# Mutational analysis of a nanobody designed against a Cloacibacterium RelE/ParE family toxin

Target, a type II toxin-antitoxin system RelE/ParE family toxin from Cloacibacterium: MKIQLSSIAKNDILLYARKYKSDDSSLGQKFLEEIKLKAIQISENPEQSEIIYENIRIIALDSFPINLHYTFEKETETIFITAVFKKNIAPK

Starting binder, a 115-residue nanobody (VHH): QLQLVESGGGLVQAGGSMRLSCAASRNVRILMQGWHRQAPGKQRELVAKIILGTIYYADSVKGRFTISRDNTKNTVYLQMNSLKVEDTAVYYCAAFEDEELRFYWGQGTQVTVSS

Predicted complex (target, then binder):
Amino acid sequence: MKIQLSSIAKNDILLYARKYKSDDSSLGQKFLEEIKLKAIQISENPEQSEIIYENIRIIALDSFPINLHYTFEKETETIFITAVFKKNIAPK
Amino acid sequence: QLQLVESGGGLVQAGGSMRLSCAASRNVRILMQGWHRQAPGKQRELVAKIILGTIYYADSVKGRFTISRDNTKNTVYLQMNSLKVEDTAVYYCAAFEDEELRFYWGQGTQVTVSS
Repeated sequence: MKIQLSSIAKNDILLYARKYKSDDSSLGQKFLEEIKLKAIQISENPEQSEIIYENIRIIALDSFPINLHYTFEKETETIFITAVFKKNIAPK
Repeated sequence: QLQLVESGGGLVQAGGSMRLSCAASRNVRILMQGWHRQAPGKQRELVAKIILGTIYYADSVKGRFTISRDNTKNTVYLQMNSLKVEDTAVYYCAAFEDEELRFYWGQGTQVTVSS
């Protein structure tokens, strides 16, 4: 099982890490560690999260209001992290 | 590529103890190493893992099983005490390494707990 990140996801991660680091330097490091934790969690069971659009699945971070978007290709045993988004708070 | 070499396992009486080992074949930075198990007719479930220095246990094994790591040998151990018949399963080592971002499974070792 292999993880790859899109250019978009890499840029998103760097942007959020800078934002959290500016609030508190330890938050930037904690954010990057949680991204790694979720990548490992996806690798343990890539199909546990339900599909939202076509092949895209979502998993949330625990300590940050952030979602990871990913796809899983069974044939190549590859997980693609396609984007990293802040959770939306929808009006009622 | 990384190979996980599991050792230990076998037949043990209920209430007994057993230790499993899992050695990684290469000296690479490992972010997670741990154990899952699969009983006949059941889905594979987490037993214990060390991930980024933090230890996690399944509720069913807390207080009975202990996971530890020997960084000098790139090896994790699972000490299983107070074994129950319900602990009977194939135990799989798992690891995630930081070089290629790959997740690996071992071949599995059978643990059978008799009453």

The site on the toxin combined an N-terminal strand (Met1, Lys2, Ile3 and Leu5) with a helical surface running from Glu33 to Glu44, where hydrophobic Leu37, Ala39 and Ile40 lay among polar and charged residues. Numbering is sequential along each chain and follows no antibody scheme.

All structures and outcomes were computed predictions, and real binding may differ. Each round compared a variant with the parent, the best design up to that point.

## Round 1: Phe96Val + Glu100Asp

After Phe96Val + Glu100Asp, the binder was predicted to hold the target far more loosely than the parent did. In the parent's CDR3, Phe96 rested against target Ile3, Ile40 and Ser43, while Glu100 only grazed target Lys2. The variant could not be placed reliably and was dropped. Valine may have been too short to bridge strand and helix, although the two mutations were not separated.

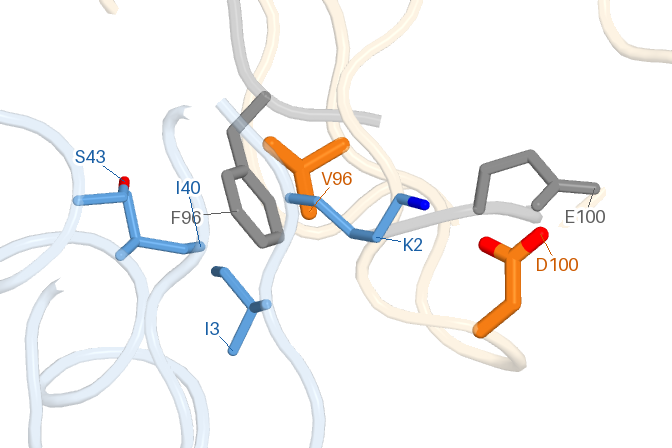
Phe96Val + Glu100Asp, with old side chains in gray, new ones in orange, and target Lys2, Ile3, Ile40 and Ser43 in blue. Throughout, dashed lines are the polar contacts of just the one model drawn; the text follows the consensus of the predictions, so the two can differ.

## Round 2: Phe103Asn

Phe103Asn was predicted to be highly detrimental to binding. Phe103, in CDR3, made a backbone hydrogen bond with target Met1 and packed against Met1, Ser43 and Glu44. No dependable complex emerged with asparagine, so the parent was kept. Since asparagine offers the same backbone groups, loss of the large nonpolar ring was the likelier cause.

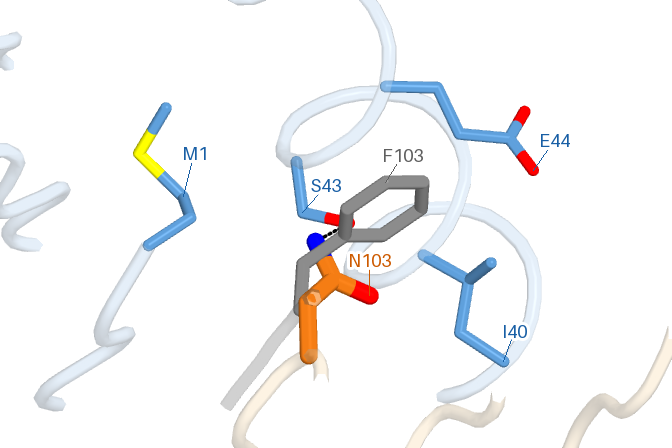
Phe103Asn beside target Met1, Ile40, Ser43 and Glu44.

## Round 3: Leu52Met + Phe96Tyr

In the model, Leu52Met + Phe96Tyr rendered the binder much less sticky toward the target. Leu52 of CDR2 had contacted target Glu33 and Leu37, and Phe96 had lain against Ile3, Ile40 and Ser43. The variant's position was uncertain, and it was set aside. Tyrosine may have pushed a hydroxyl into a largely nonpolar space, but this round alone could not assign the loss to either mutation.

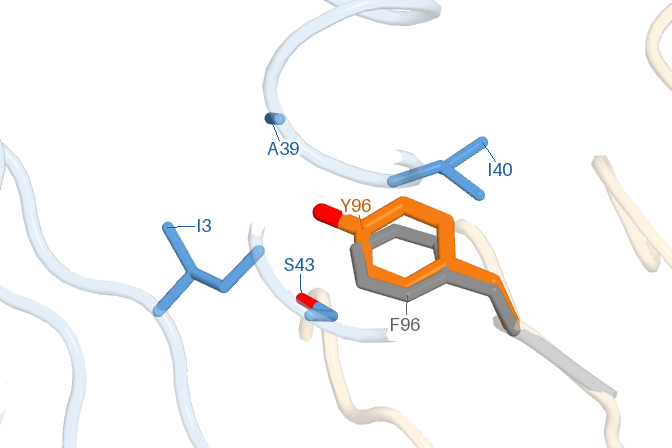
Phe96Tyr among target Ile3, Ala39, Ile40 and Ser43.

## Round 4: Phe103Val

The Phe103Val variant's predicted affinity decreased sharply, and it was discarded. The parent's contacts with target Met1, Ser43 and Glu44 gave way to an ill-defined binding mode. Valine is nonpolar but short and branched, which suggested that hydrophobicity could not substitute for the reach and flat face of the ring.

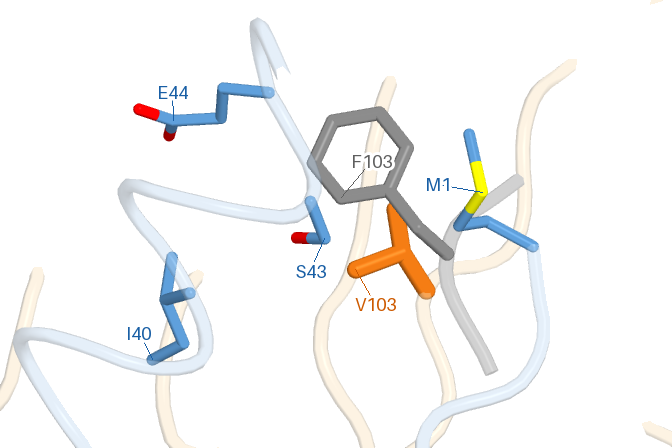
Phe103Val with target Met1, Ile40, Ser43 and Glu44.

## Round 5: Arg29Trp + Phe96Tyr

All told, the Arg29Trp + Phe96Tyr variant was expected to bind far more weakly. It removed a CDR1 positive charge near target Lys36 and again added a hydroxyl to the ring facing target Ile3, Ile40 and Ser43. No trustworthy arrangement resulted, and neither mutation was kept. Phe96Tyr, now common to two large losses, was the natural suspect, though it had not been tested alone.

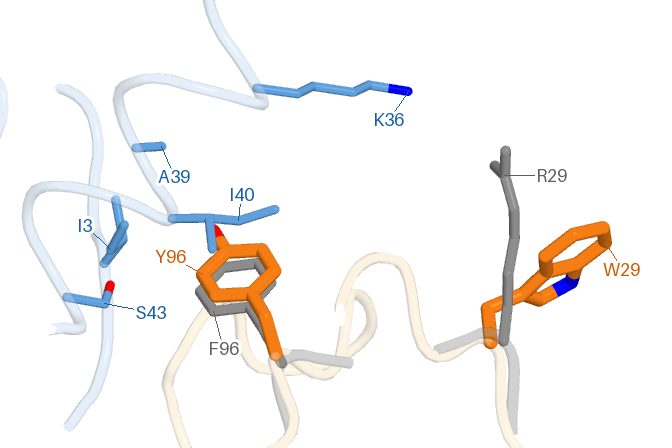
Arg29Trp + Phe96Tyr superimposed on the parent's pose, with target Ile3, Lys36, Ala39, Ile40 and Ser43.

## Round 6: Arg102Phe

When Arg102Phe was put into the binder, predicted affinity held about level, and the parent was retained. Arg102 of CDR3 had leaned on target Lys2 despite their like charges. Phenylalanine kept that packing without the charge, while binder Phe96 lost its contact with target Ser43. The repulsion was perhaps minor, or its relief was offset.

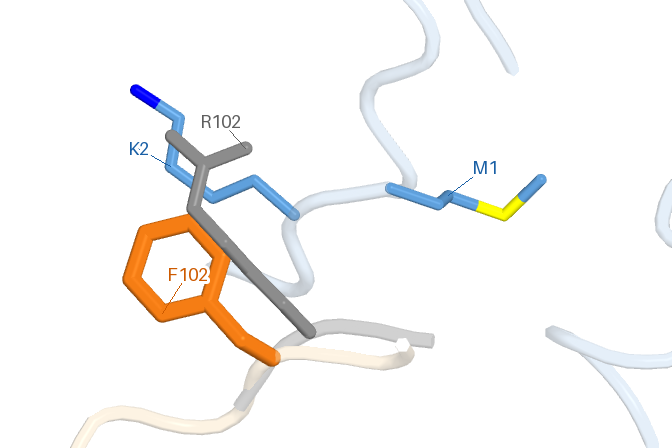
Arg102Phe next to target Met1 and Lys2.

## Round 7: Arg102Val + Phe103Asn

After Arg102Val + Phe103Asn, the modelled binder gripped the target far more loosely than the parent. These CDR3 neighbours had covered target Lys2 and the Met1, Ser43 and Glu44 patch, respectively. The variant lacked a credible docked position and was dropped. Phe103Asn alone had already caused a large loss, which valine at 102 did not rescue.

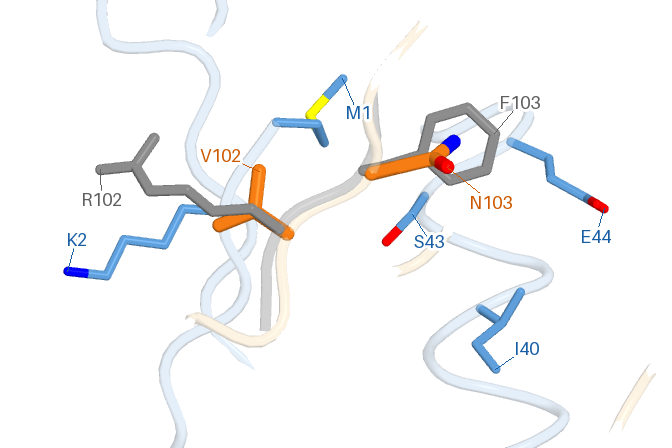
Arg102Val + Phe103Asn overlaid on the parent's pose, with target Met1, Lys2, Ile40, Ser43 and Glu44.

## Round 8: Phe96Gln

Phe96Gln was computed to be strongly detrimental to binding and was rejected. With the ring gone from target Ile3, Ile40 and Ser43, the complex could no longer be modelled with confidence. This single mutation isolated the importance of position 96, where a flexible polar amide was probably a poor partner for two isoleucines.

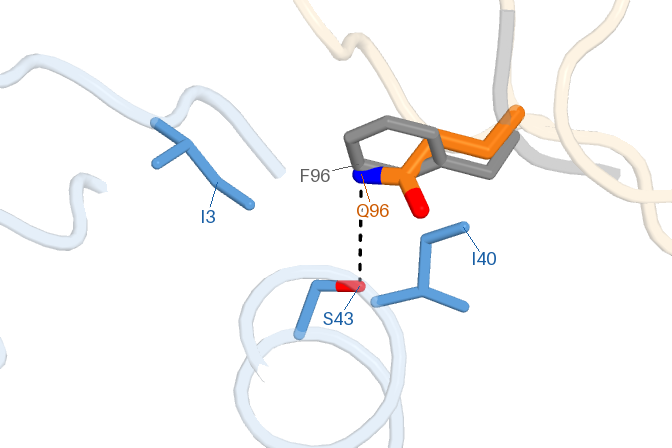
Phe96Gln facing target Ile3, Ile40 and Ser43.

## Round 9: Ile51Val + Leu101Phe

Ile51Val + Leu101Phe was predicted to make the binder stickier toward the target, and the variant became the parent. In CDR2, the shorter Val51 kept target Leu37 but no longer reached Ile40. In CDR3, Phe101 preserved the backbone hydrogen bond with target Ile3 and added packing against that residue. Binder Lys49 also settled against its salt-bridge partner, target Glu44. The larger ring offered a plausible explanation, but the gain could be credited only to the pair.

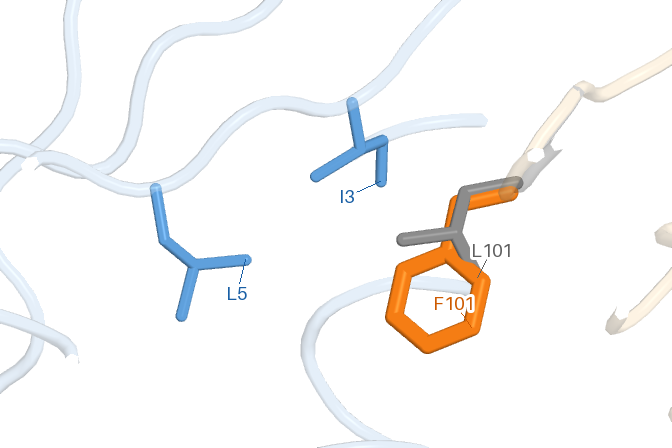
Leu101Phe alongside target Ile3 and Leu5.

## Round 10: Leu52Met

The Leu52Met variant's computed affinity increased, and the mutation was carried forward. Both leucine in the parent and methionine in the variant touched target Leu37, so the contacts did not explain the gain. The result did point further toward Phe96Tyr as the liability in round 3, although the background had since changed.

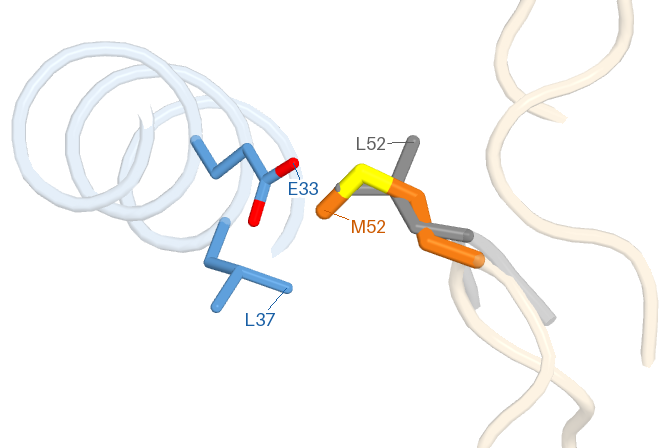
Leu52Met near target Glu33 and Leu37.

## Round 11: Met52Phe

Overall, the Met52Phe variant was predicted to bind much as the parent did, and Met52 stayed. The ring extended this CDR2 contact from target Leu37 to Glu33 and Lys36. Binder Phe101 also regained packing against target Ile3, which was absent in the parent. A broader footprint here apparently brought no net benefit.

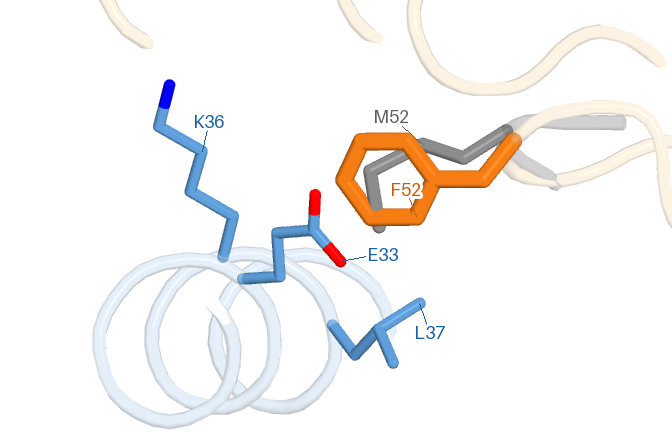
Met52Phe with target Glu33, Lys36 and Leu37.

## Round 12: Met32Arg

When Met32Arg was introduced, predicted affinity fell steeply, and the parent stood. Met32 of CDR1 had lain against target Ile40, whereas the arginine variant had no well-defined placement. Although the site included acidic Glu44, setting a charged group against hydrophobic Ile40 probably carried a heavy desolvation cost.

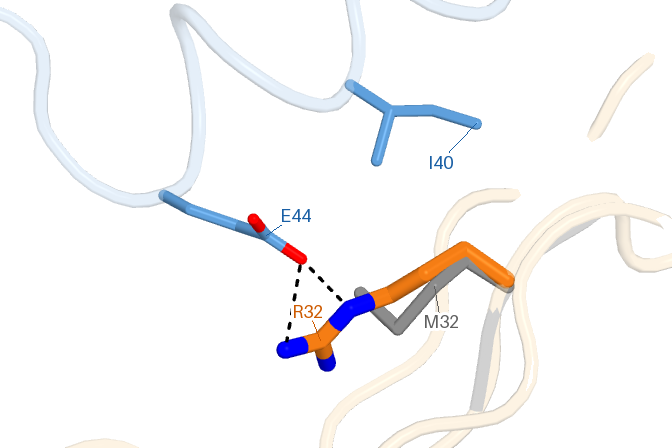
Met32Arg beside target Ile40 and Glu44.

## Round 13: Phe101Val

After Phe101Val, the binder was expected to hold the target much more loosely than the parent. Phe101 had paired through its backbone with target Ile3, but the variant could not be docked convincingly and was discarded. Valine is smaller than both phenylalanine and the original leucine, so this position seemed to need side-chain bulk as well as the hydrogen bond.

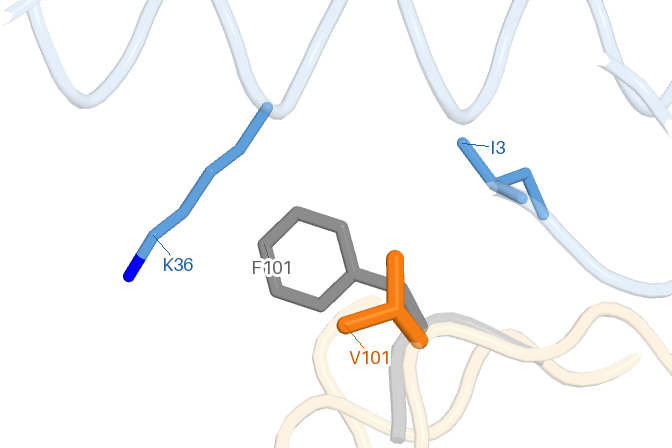
Phe101Val with target Ile3 and Lys36.

## Round 14: Phe103Thr

Phe103Thr was predicted to be very harmful to binding and was not adopted. In this parent, Phe103 was hydrogen-bonded to the target Met1 backbone and rested on Ser43 and Glu44. Threonine left the binding geometry unresolved, as asparagine and valine had, consistent with a need for a large ring.

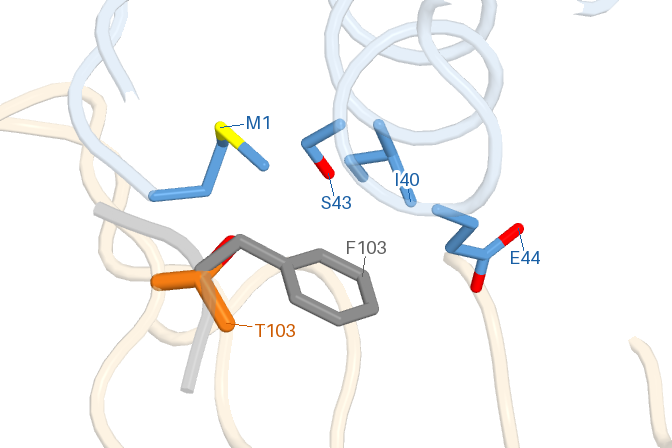
Phe103Thr near target Met1, Ile40, Ser43 and Glu44.

## Round 15: Phe96Leu + Phe103Tyr

As modelled, Phe96Leu + Phe103Tyr left the binder far less sticky toward the target, and both phenylalanines were retained. Phe96 had covered target Ile3 and Ile40, and Phe103 had engaged Met1, Ser43 and Glu44. The variant yielded no reliable contacts, although both mutations were conservative. Leucine may have underfilled its space, the tyrosine hydroxyl may have fitted poorly, or both.

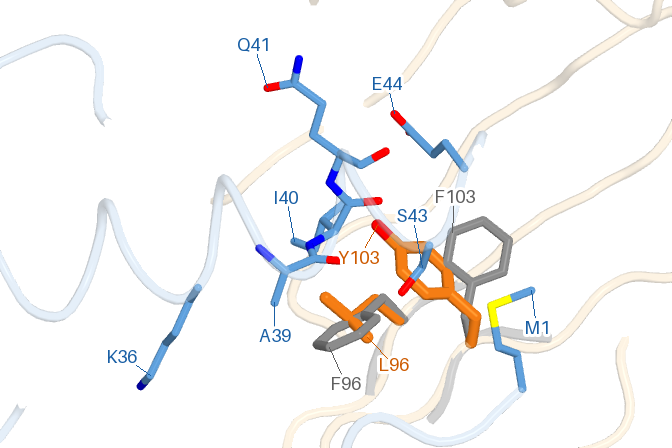
Phe96Leu + Phe103Tyr superimposed on the parent's pose, with target residues including Met1, Ile40, Ser43 and Glu44.

## Round 16: Phe101Trp

The Phe101Trp variant's predicted affinity increased, and it became the parent. Trp101 kept the backbone hydrogen bond with target Ile3 and added packing against Ile3 and Leu5 on the strand and Lys36 and Ala39 on the helix. The larger indole appeared to fill the space between these elements, in keeping with the loss seen with valine.

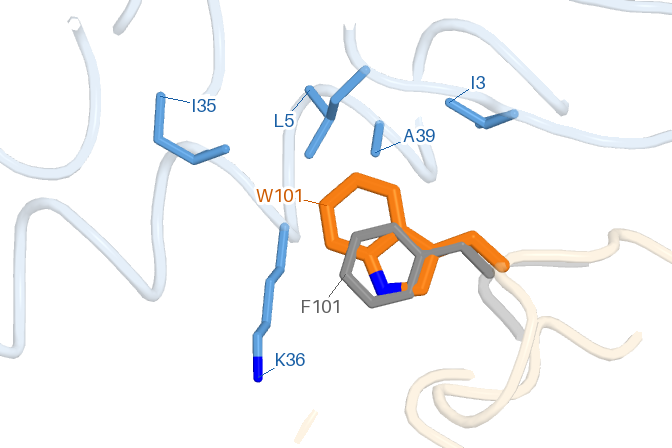
Phe101Trp among target Ile3, Leu5, Ile35, Lys36 and Ala39.

## Round 17: Asp98Glu

On balance, the Asp98Glu variant was expected to bind about as well as the parent, and Asp98 was kept. Either acid at this CDR3 position formed a salt bridge with target Lys36. The flexible lysine presumably accommodated the extra methylene.

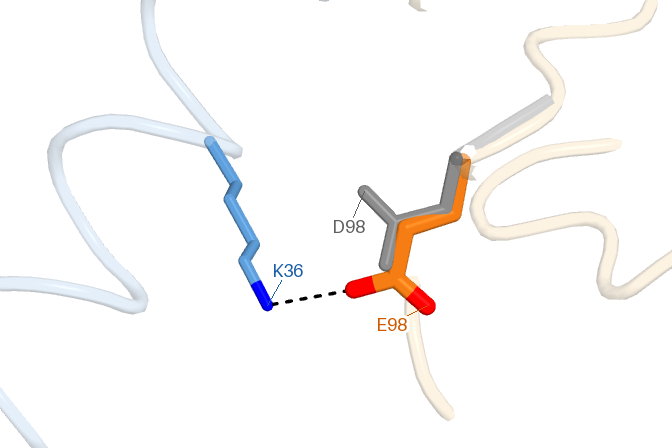
Asp98Glu opposite target Lys36.

## Ile51Val + Leu52Met + Leu101Trp

The best design came from round 16 and differed from the start by Ile51Val + Leu52Met + Leu101Trp. It was predicted to bind far better than the starting nanobody, with moderate confidence in the modelled interface.

Final sequence: QLQLVESGGGLVQAGGSMRLSCAASRNVRILMQGWHRQAPGKQRELVAKIVMGTIYYADSVKGRFTISRDNTKNTVYLQMNSLKVEDTAVYYCAAFEDEEWRFYWGQGTQVTVSS

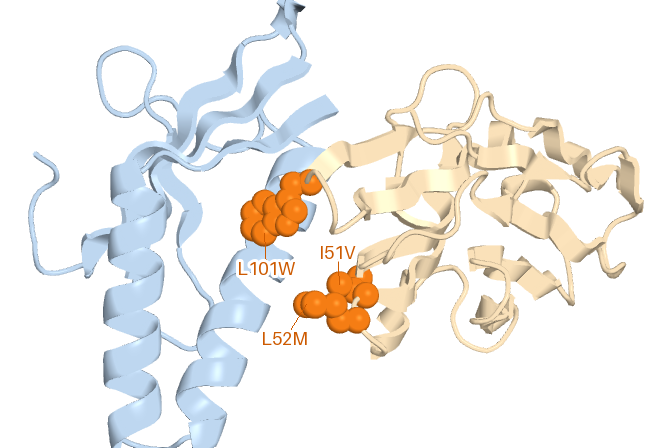
The final complex, with the target in pale blue, the binder in pale orange, and the side chains of Val51, Met52 and Trp101 as orange spheres.

The predictions favored a CDR3 that paired its backbone with target Met1 and Ile3 and laid large aromatic side chains across the strand and helix. Binder Phe96 covered target Ile3 and Ile40, Trp101 spanned Ile3, Leu5, Lys36 and Ala39, and Phe103 rested on Ser43 and Glu44. Around this core, the favored design set nonpolar side chains on the helix, with Met32 at target Ile40, and Val51 and Met52 at target Leu37. Salt bridges joined binder Lys49 to target Glu44 and an acid at binder position 98 to target Lys36.

Phenylalanine at binder position 52 or 102 and glutamate at 98 were tolerated without predicted gain. The predictions argued against small side chains at 101 or 103, a polar amide at 96 and a positive charge at 32. Even conservative replacements of Phe96 or Phe103, tested only in combinations, accompanied large predicted losses, so the results favored leaving both rings intact.